The target was a bacterial GGDEF domain-containing protein: MAYPAGGSIVESGVDRILTREVFLHFLDLEVKRSRRYQNFFSVLVLKLDELPNQDNGVGLQACRGRLTRLLAEEMRDSDILGAVGEKTLAVILPYADLMAGGNTRSRFESSLHFYDFSRDGFRVVIEQFCFPKDGTDTSDLFRKVVGIDILSQR

The starting design was a 90-residue minibinder: QQLRERMRKLEKYFKDMNYEMLKHVYRIFMRYYEELKEDFEEFEENARDYENGDFEDDEEYYKMELKEYKSVLKKLKKYIKEKKKEKKKQ

Predicted starting complex, target first:
Amino acid sequence: MAYPAGGSIVESGVDRILTREVFLHFLDLEVKRSRRYQNFFSVLVLKLDELPNQDNGVGLQACRGRLTRLLAEEMRDSDILGAVGEKTLAVILPYADLMAGGNTRSRFESSLHFYDFSRDGFRVVIEQFCFPKDGTDTSDLFRKVVGIDILSQR
Amino acid sequence: QQLRERMRKLEKYFKDMNYEMLKHVYRIFMRYYEELKEDFEEFEENARDYENGDFEDDEEYYKMELKEYKSVLKKLKKYIKEKKKEKKKQ
Repeated sequence: MAYPAGGSIVESGVDRILTREVFLHFLDLEVKRSRRYQNFFSVLVLKLDELPNQDNGVGLQACRGRLTRLLAEEMRDSDILGAVGEKTLAVILPYADLMAGGNTRSRFESSLHFYDFSRDGFRVVIEQFCFPKDGTDTSDLFRKVVGIDILSQR
Repeated sequence: QQLRERMRKLEKYFKDMNYEMLKHVYRIFMRYYEELKEDFEEFEENARDYENGDFEDDEEYYKMELKEYKSVLKKLKKYIKEKKKEKKKQ
């Protein structure tokens, strides 16, 4: 029935979510391309914060799956989605300067409020980082994307 | 050859990707290729206003990058065909 091989294929609606390693390689490539051709891009980091008193909430995996599906529906073909941590997803928005990335962030936030993740026991928090404003090389941006995730990997 | 090195790191993951993920990654690289190709065409159209030494270096860089993206796309297409055949057999 299903292919047994790909580690990224098991969940419906997650066809576009890259593993952490692959995503970070694409982030590195986007930094290189943007430095060379003097383009902007943004990265949105989406964290699932656990709410108190969540005994009846859905599990983390189901909540992450739903978040992934909603993001895939809102993302452009050019956007790159990855799982950068257990509770953290990230989206590369090519060519999105601070304003364009902010508009995309707002659109995602509107879509996420419609589905009300609080019933699942989670709140979704989105942060935006913009190249080159928030970092001019790969390690600067990696630290912001991965550093946010380190605290959430409990 | 930093681009080539980066591409080789990514290529290690292709064999483990399923059909849909391979198609997704193929679309990403196709977009990169088409954008670079358009940039190169614009570069060539403006060539007479360009400094001599800088033109040849930049032209070589464009050609090398286009070649690397073509190589990655070809490899992805091969994996996509293989995974498509496996999917039909099931």

The site centred on a target helical face bearing nonpolar V22, F26 and L29 among polar E21, H25, E30 and R33. Around it lay the target's D15–L18 loop, D77–I80 stretch and Y95. The binder met it mainly with its first two helices.

All structures were computed, and each change in binding reflects how a prediction model rated the variant's interface. Each trial mutated the best design so far, called the parent.

## Trial 1

E35→R and Y69→E were made together. In binder helix 2, E35 had formed a salt bridge with target R33 and a hydrogen bond with target Y95; Y69, in helix 3, had grazed that arginine. What the pair did to predicted binding was weaken it greatly. The binder shifted, E69 met target L29, and R35 lay near target R33. Charge repulsion probably contributed, though the mutations were not separated.

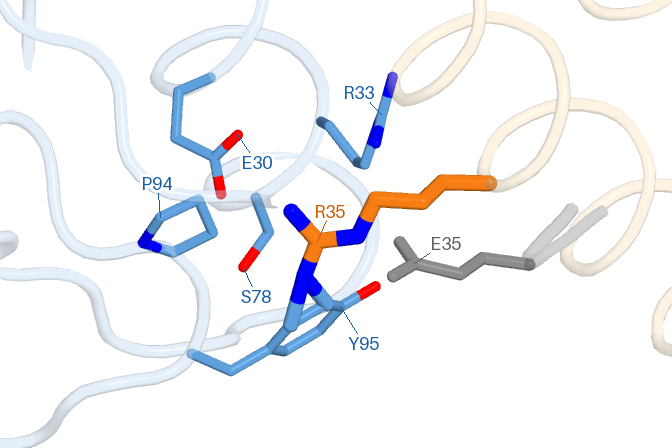
Binder E35→R near target R33 and Y95, with the old side chain gray, the new one orange and target residues blue. The close-ups each come from a single predicted structure, whose polar contacts are dashed; the text counts only contacts that most of the models share.

## Trial 2

M21→L and E35→H both altered helix 2, where M21 had rested on target L18 and E35 had paired with target R33. Together they were expected to improve binding, and both entered the parent. L21 reached target R16 as well as L18, while H35 stayed against target Y95. The salt bridge was evidently dispensable; leucine's broader packing may have compensated.

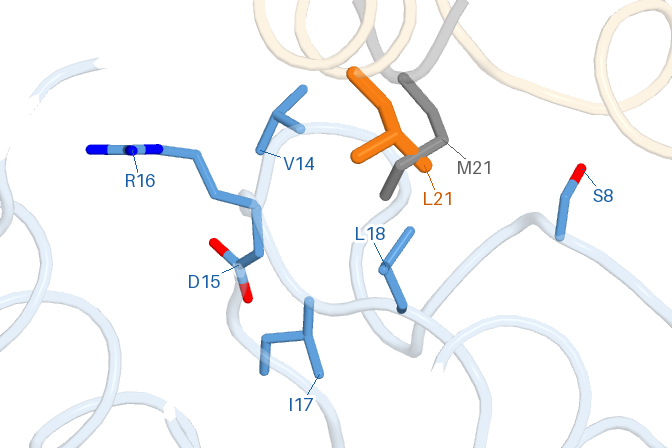
Binder M21→L beside target R16 and L18.

## Trial 3

V25→D replaced a helix 2 valine that had packed against target F26. Carrying it, the modelled complex appeared far less stable than the parent. No reliable pose emerged. Burying a carboxylate against a phenyl ring would strip away its water without supplying a partner, a likely cause.

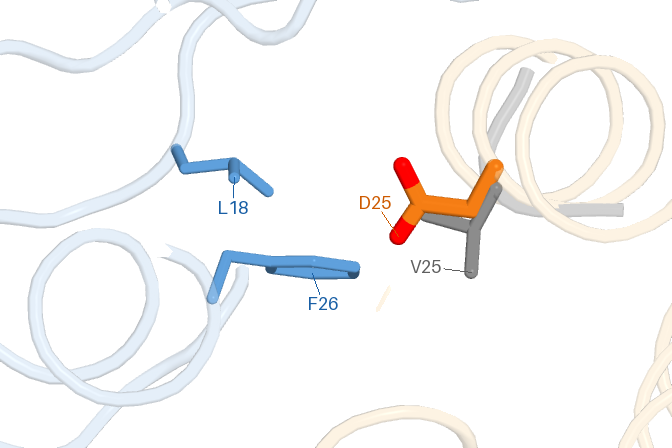
Binder V25→D, laid onto the parent's pose, near target L18 and F26.

## Trial 4

Y13→L removed a helix 1 ring that had touched target G6, G7, E21, V22 and H25 and hydrogen-bonded to E21. What this did to computed binding was weaken it. Leucine retained only the packing on target E21 and V22. A purely aliphatic side chain may have been a poor neighbour for that glutamate.

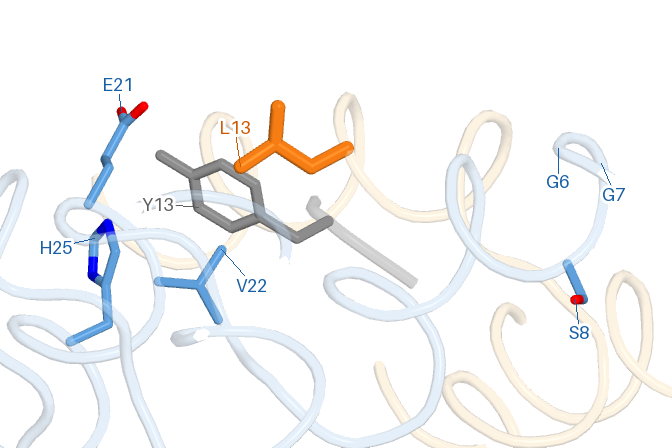
Binder Y13→L among target G6, G7, E21, V22 and H25.

## Trial 5

Y13→H revisited that tyrosine, alongside F29→M in helix 2, whose phenylalanine had contacted target F26 and L29. The pair was expected to strengthen binding, and both were carried forward. The pose shifted: M29 lay on target F26, binder Y32 gained target F26 and L29, and binder H35 hydrogen-bonded to target R33. H13 touched the same residues as leucine had, so its polar ring or the repacking around M29 may have made the difference.

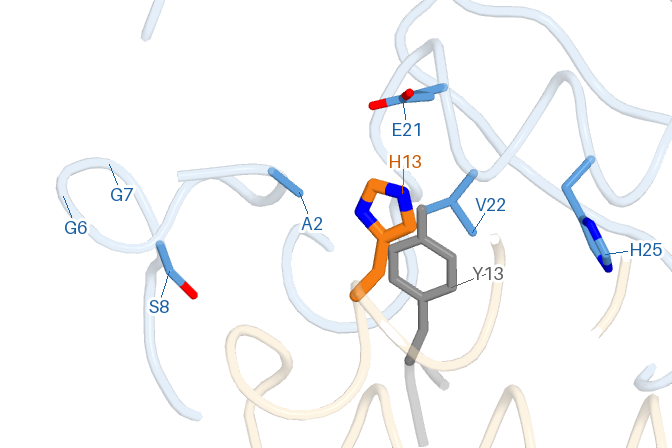
Binder Y13→H near target E21, V22 and H25.

## Trial 6

H24→N changed a helix 2 histidine that had leaned on target R16. With it, the predicted complex looked less stable than the parent. Asparagine kept that contact and added a hydrogen bond to the arginine's backbone, but the bond between binder H35 and target R33 disappeared. A flat ring probably suited the arginine better than a small amide.

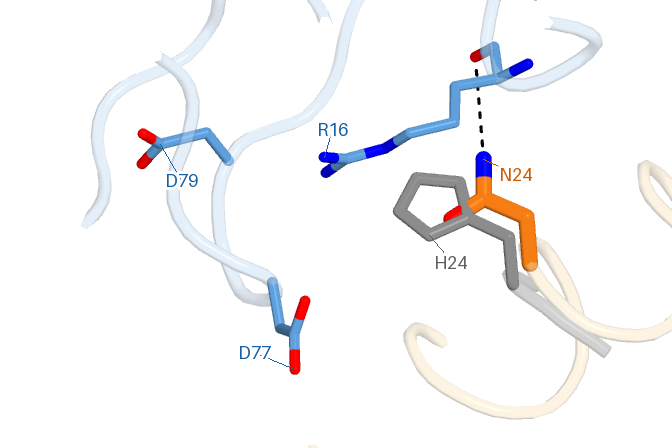
Binder H24→N near target R16, D77 and D79.

## Trial 7

L10→T came with E20→K. In helix 1, L10 had packed on target H25 and F26; in helix 2, E20 had touched target D15. Their effect on modelled binding was to weaken it sharply. T10 kept only target F26, and K20 found no lasting partner despite the nearby aspartate. The shorter, more polar threonine may have underfilled its space, although lysine could share the blame.

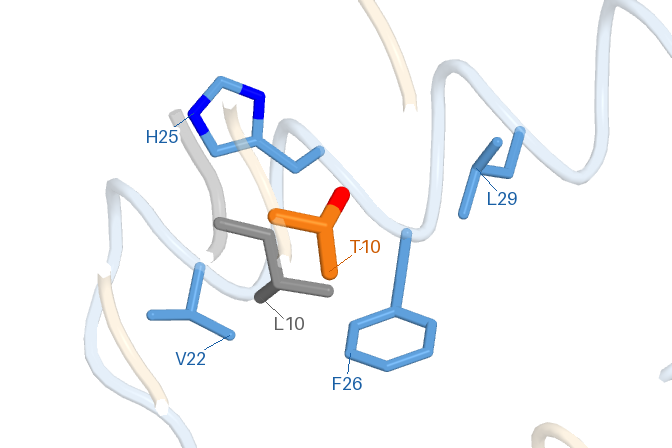
Binder L10→T facing target V22, H25, F26 and L29.

## Trial 8

H13→I and L21→A replaced binder residues that had contacted target E21 and V22, and target R16 and L18, respectively. They were expected to weaken binding severely. The binder moved, I13 held only target V22, and A21 merely brushed target S8 and D15. Losing both a polar ring and a leucine's bulk plausibly loosened this end of the interface.

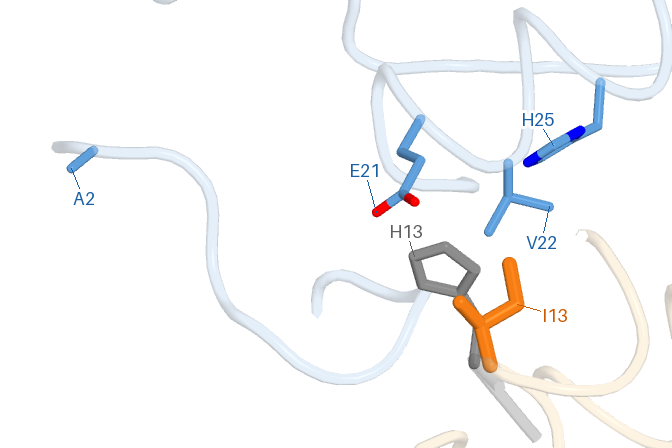
Binder H13→I near target E21, V22 and H25.

## Trial 9

L3→R and L10→V both fell in helix 1, where L3 had skimmed target L29 and L10 had lain on target H25 and F26. Carrying both, the computed complex appeared much less stable than the parent. R3 made no persistent contact, and V10 exchanged target F26 for V22. Like threonine, valine is short and β-branched, which suggested that position 10 needed leucine's reach, though neither was tested alone.

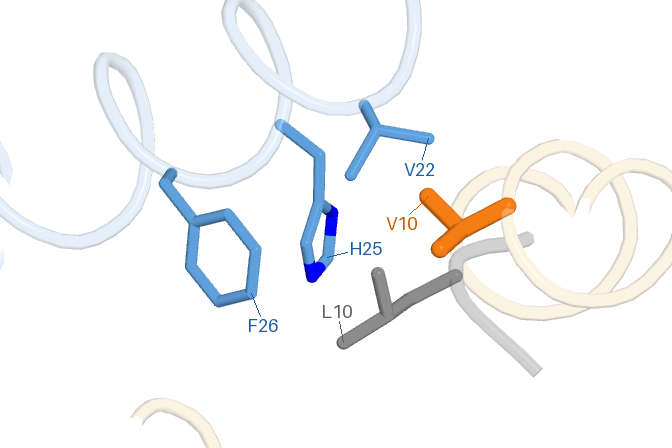
Binder L10→V facing target V22, H25 and F26.

## Trial 10

L21→I rearranged the binder side chain that had packed on target R16 and L18. What it did to predicted binding was leave it essentially as it was, and the parent stayed. Isoleucine touched target D15 and R16 instead. This loop apparently accepted either shape at equal nonpolar bulk.

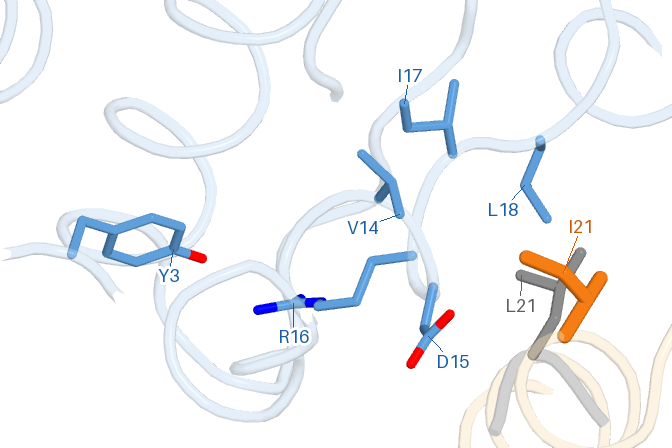
Binder L21→I along target D15, R16, I17 and L18.

## Trial 11

M17→F was combined with Y32→N. M17, in a binder loop, had touched target V22; Y32, in helix 2, had covered target F26, L29 and R33 and hydrogen-bonded to E30. The combination was expected to weaken binding. F17 kept the valine contact, while N32 reached only target R33, forming a hydrogen bond. Lost coverage of the nonpolar patch seemed the likelier cause.

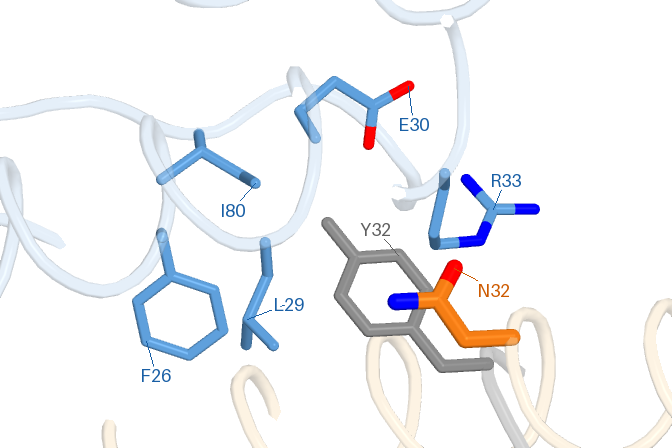
Binder Y32→N near target F26, L29, E30 and R33.

## Trial 12

E20→H removed a binder negative charge that had rested against target D15. Carrying it, the modelled complex appeared about as stable as the parent, which was retained. Histidine kept the contact and also packed on and hydrogen-bonded to target Y3. These additions near the target's terminus may have been too peripheral to matter.

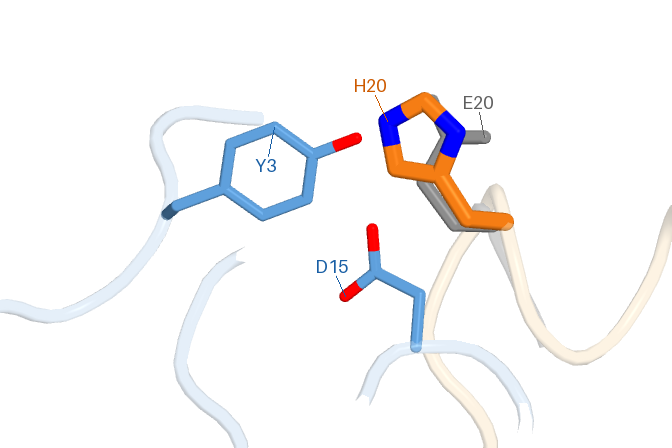
Binder E20→H beside target Y3 and D15.

## Trial 13

H24→F swapped the binder ring lying on target R16 for a nonpolar one. What this did to computed binding was very little, and it was not adopted. Phenylalanine packed on the same arginine. Taken with the asparagine result, this suggested that the ring mattered more than hydrogen bonding.

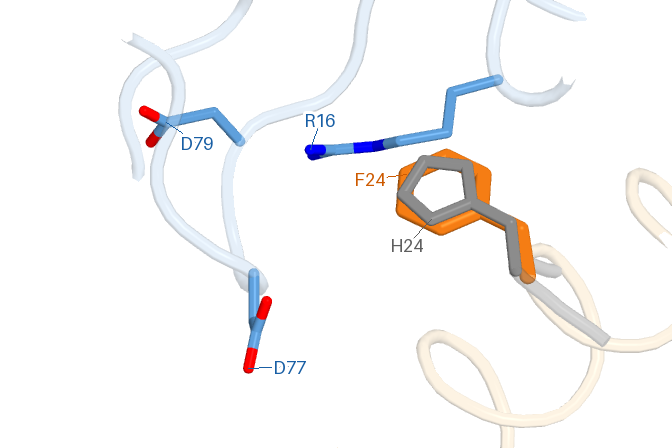
Binder H24→F near target R16, D77 and D79.

## Trial 14

V25→Q accompanied Y69→F. Binder V25 had sat on target F26, and binder Y69 had only lightly touched target L29 and R33. The pair was expected to weaken binding. The binder adopted a different pose, with Q25 hydrogen-bonded to the backbone of target I17 and T19, and F69 on target F26. As with aspartate, a polar group at 25 probably fitted the original site poorly, though F69 may also have driven the move.

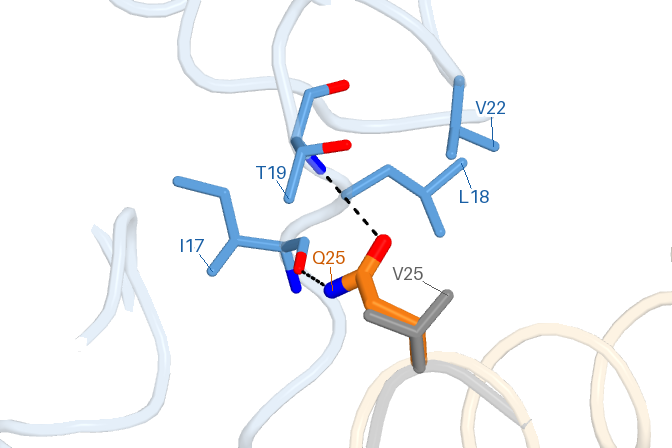
Binder V25→Q near target I17, L18 and T19, with the parent laid onto the variant's pose.

## Trial 15

H24→N returned, now with Y32→W. Binder H24 had contacted target R16, and binder Y32 had spanned target F26, L29, E30 and R33. With both, the predicted complex appeared far less stable than the parent. N24 again bonded to the arginine's backbone; W32 reached target I80 but lost the hydrogen bond to target E30. The drop exceeded that from H24→N alone, implicating tryptophan, perhaps through its bulk or missing hydroxyl.

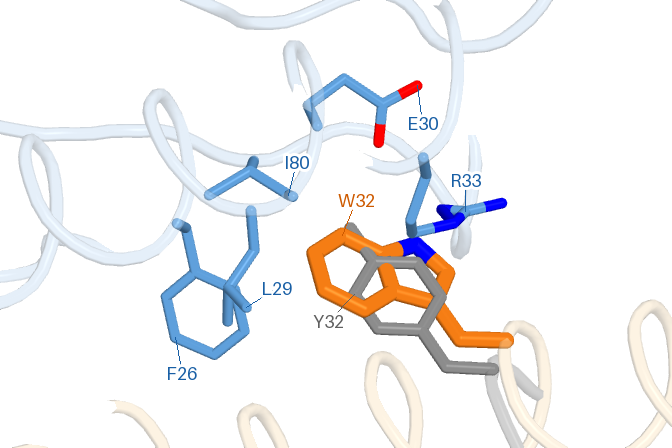
Binder Y32→W among target F26, L29, E30, R33 and I80.

## Trial 16

I28→F enlarged a helix 2 residue that had packed on target F26 and I80. What it did to modelled binding was strengthen it, and it was kept. Phenylalanine preserved both contacts and added target D79, while binder R27 gained a hydrogen bond to the backbone of target D77. The ring probably filled the space between the target's helix and strand more completely.

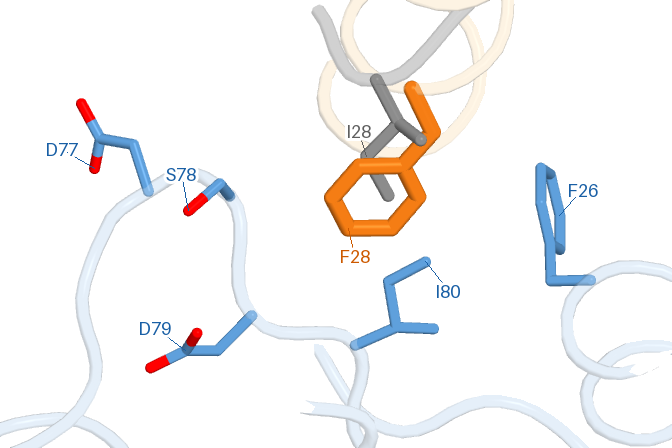
Binder I28→F among target F26, D77, D79 and I80.

## The resulting design and its interface

The best design overall carried Y13→H, M21→L, I28→F, F29→M and E35→H: QQLRERMRKLEKHFKDMNYELLKHVYRFMMRYYEHLKEDFEEFEENARDYENGDFEDDEEYYKMELKEYKSVLKKLKKYIKEKKKEKKKQ

It was predicted to bind far better than the starting design, with a confidently modelled interface.

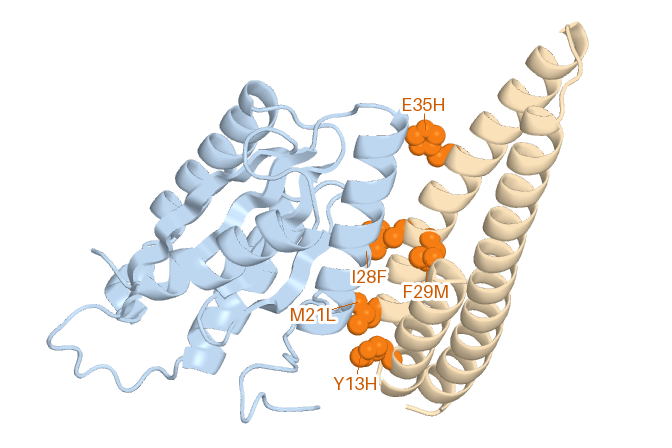
The whole final complex, with the target pale blue, the binder pale orange and side chains differing from the start as orange spheres.

Above all, the predictions favored nonpolar coverage of target F26 and its neighbours. Binder helix 2 supplied it through a small hydrophobic residue at 25, phenylalanine at 28, methionine at 29 and tyrosine at 32, whose hydroxyl could also bond to target E30. Of the retained mutations, only I28→F earned its predicted gain alone.

Around that core, the predictions favored leucine at binder position 10 against target H25, a polar ring at 13 beside target E21, and leucine or isoleucine at 21 with an aromatic ring at 24 along the target R16 loop. Histidine at binder 35 suited target R33 and Y95, while binder 20 accepted glutamate or histidine.

The binder changes to avoid, by these predictions, were a charge at 25, an aliphatic residue at 13 and asparagine at 24. Paired mutations also cast doubt on glutamine at 25, shorter residues at 10 or 21, asparagine or tryptophan at 32, and arginine at 35. Added hydrogen bonds did not make up for losing well-fitted packing.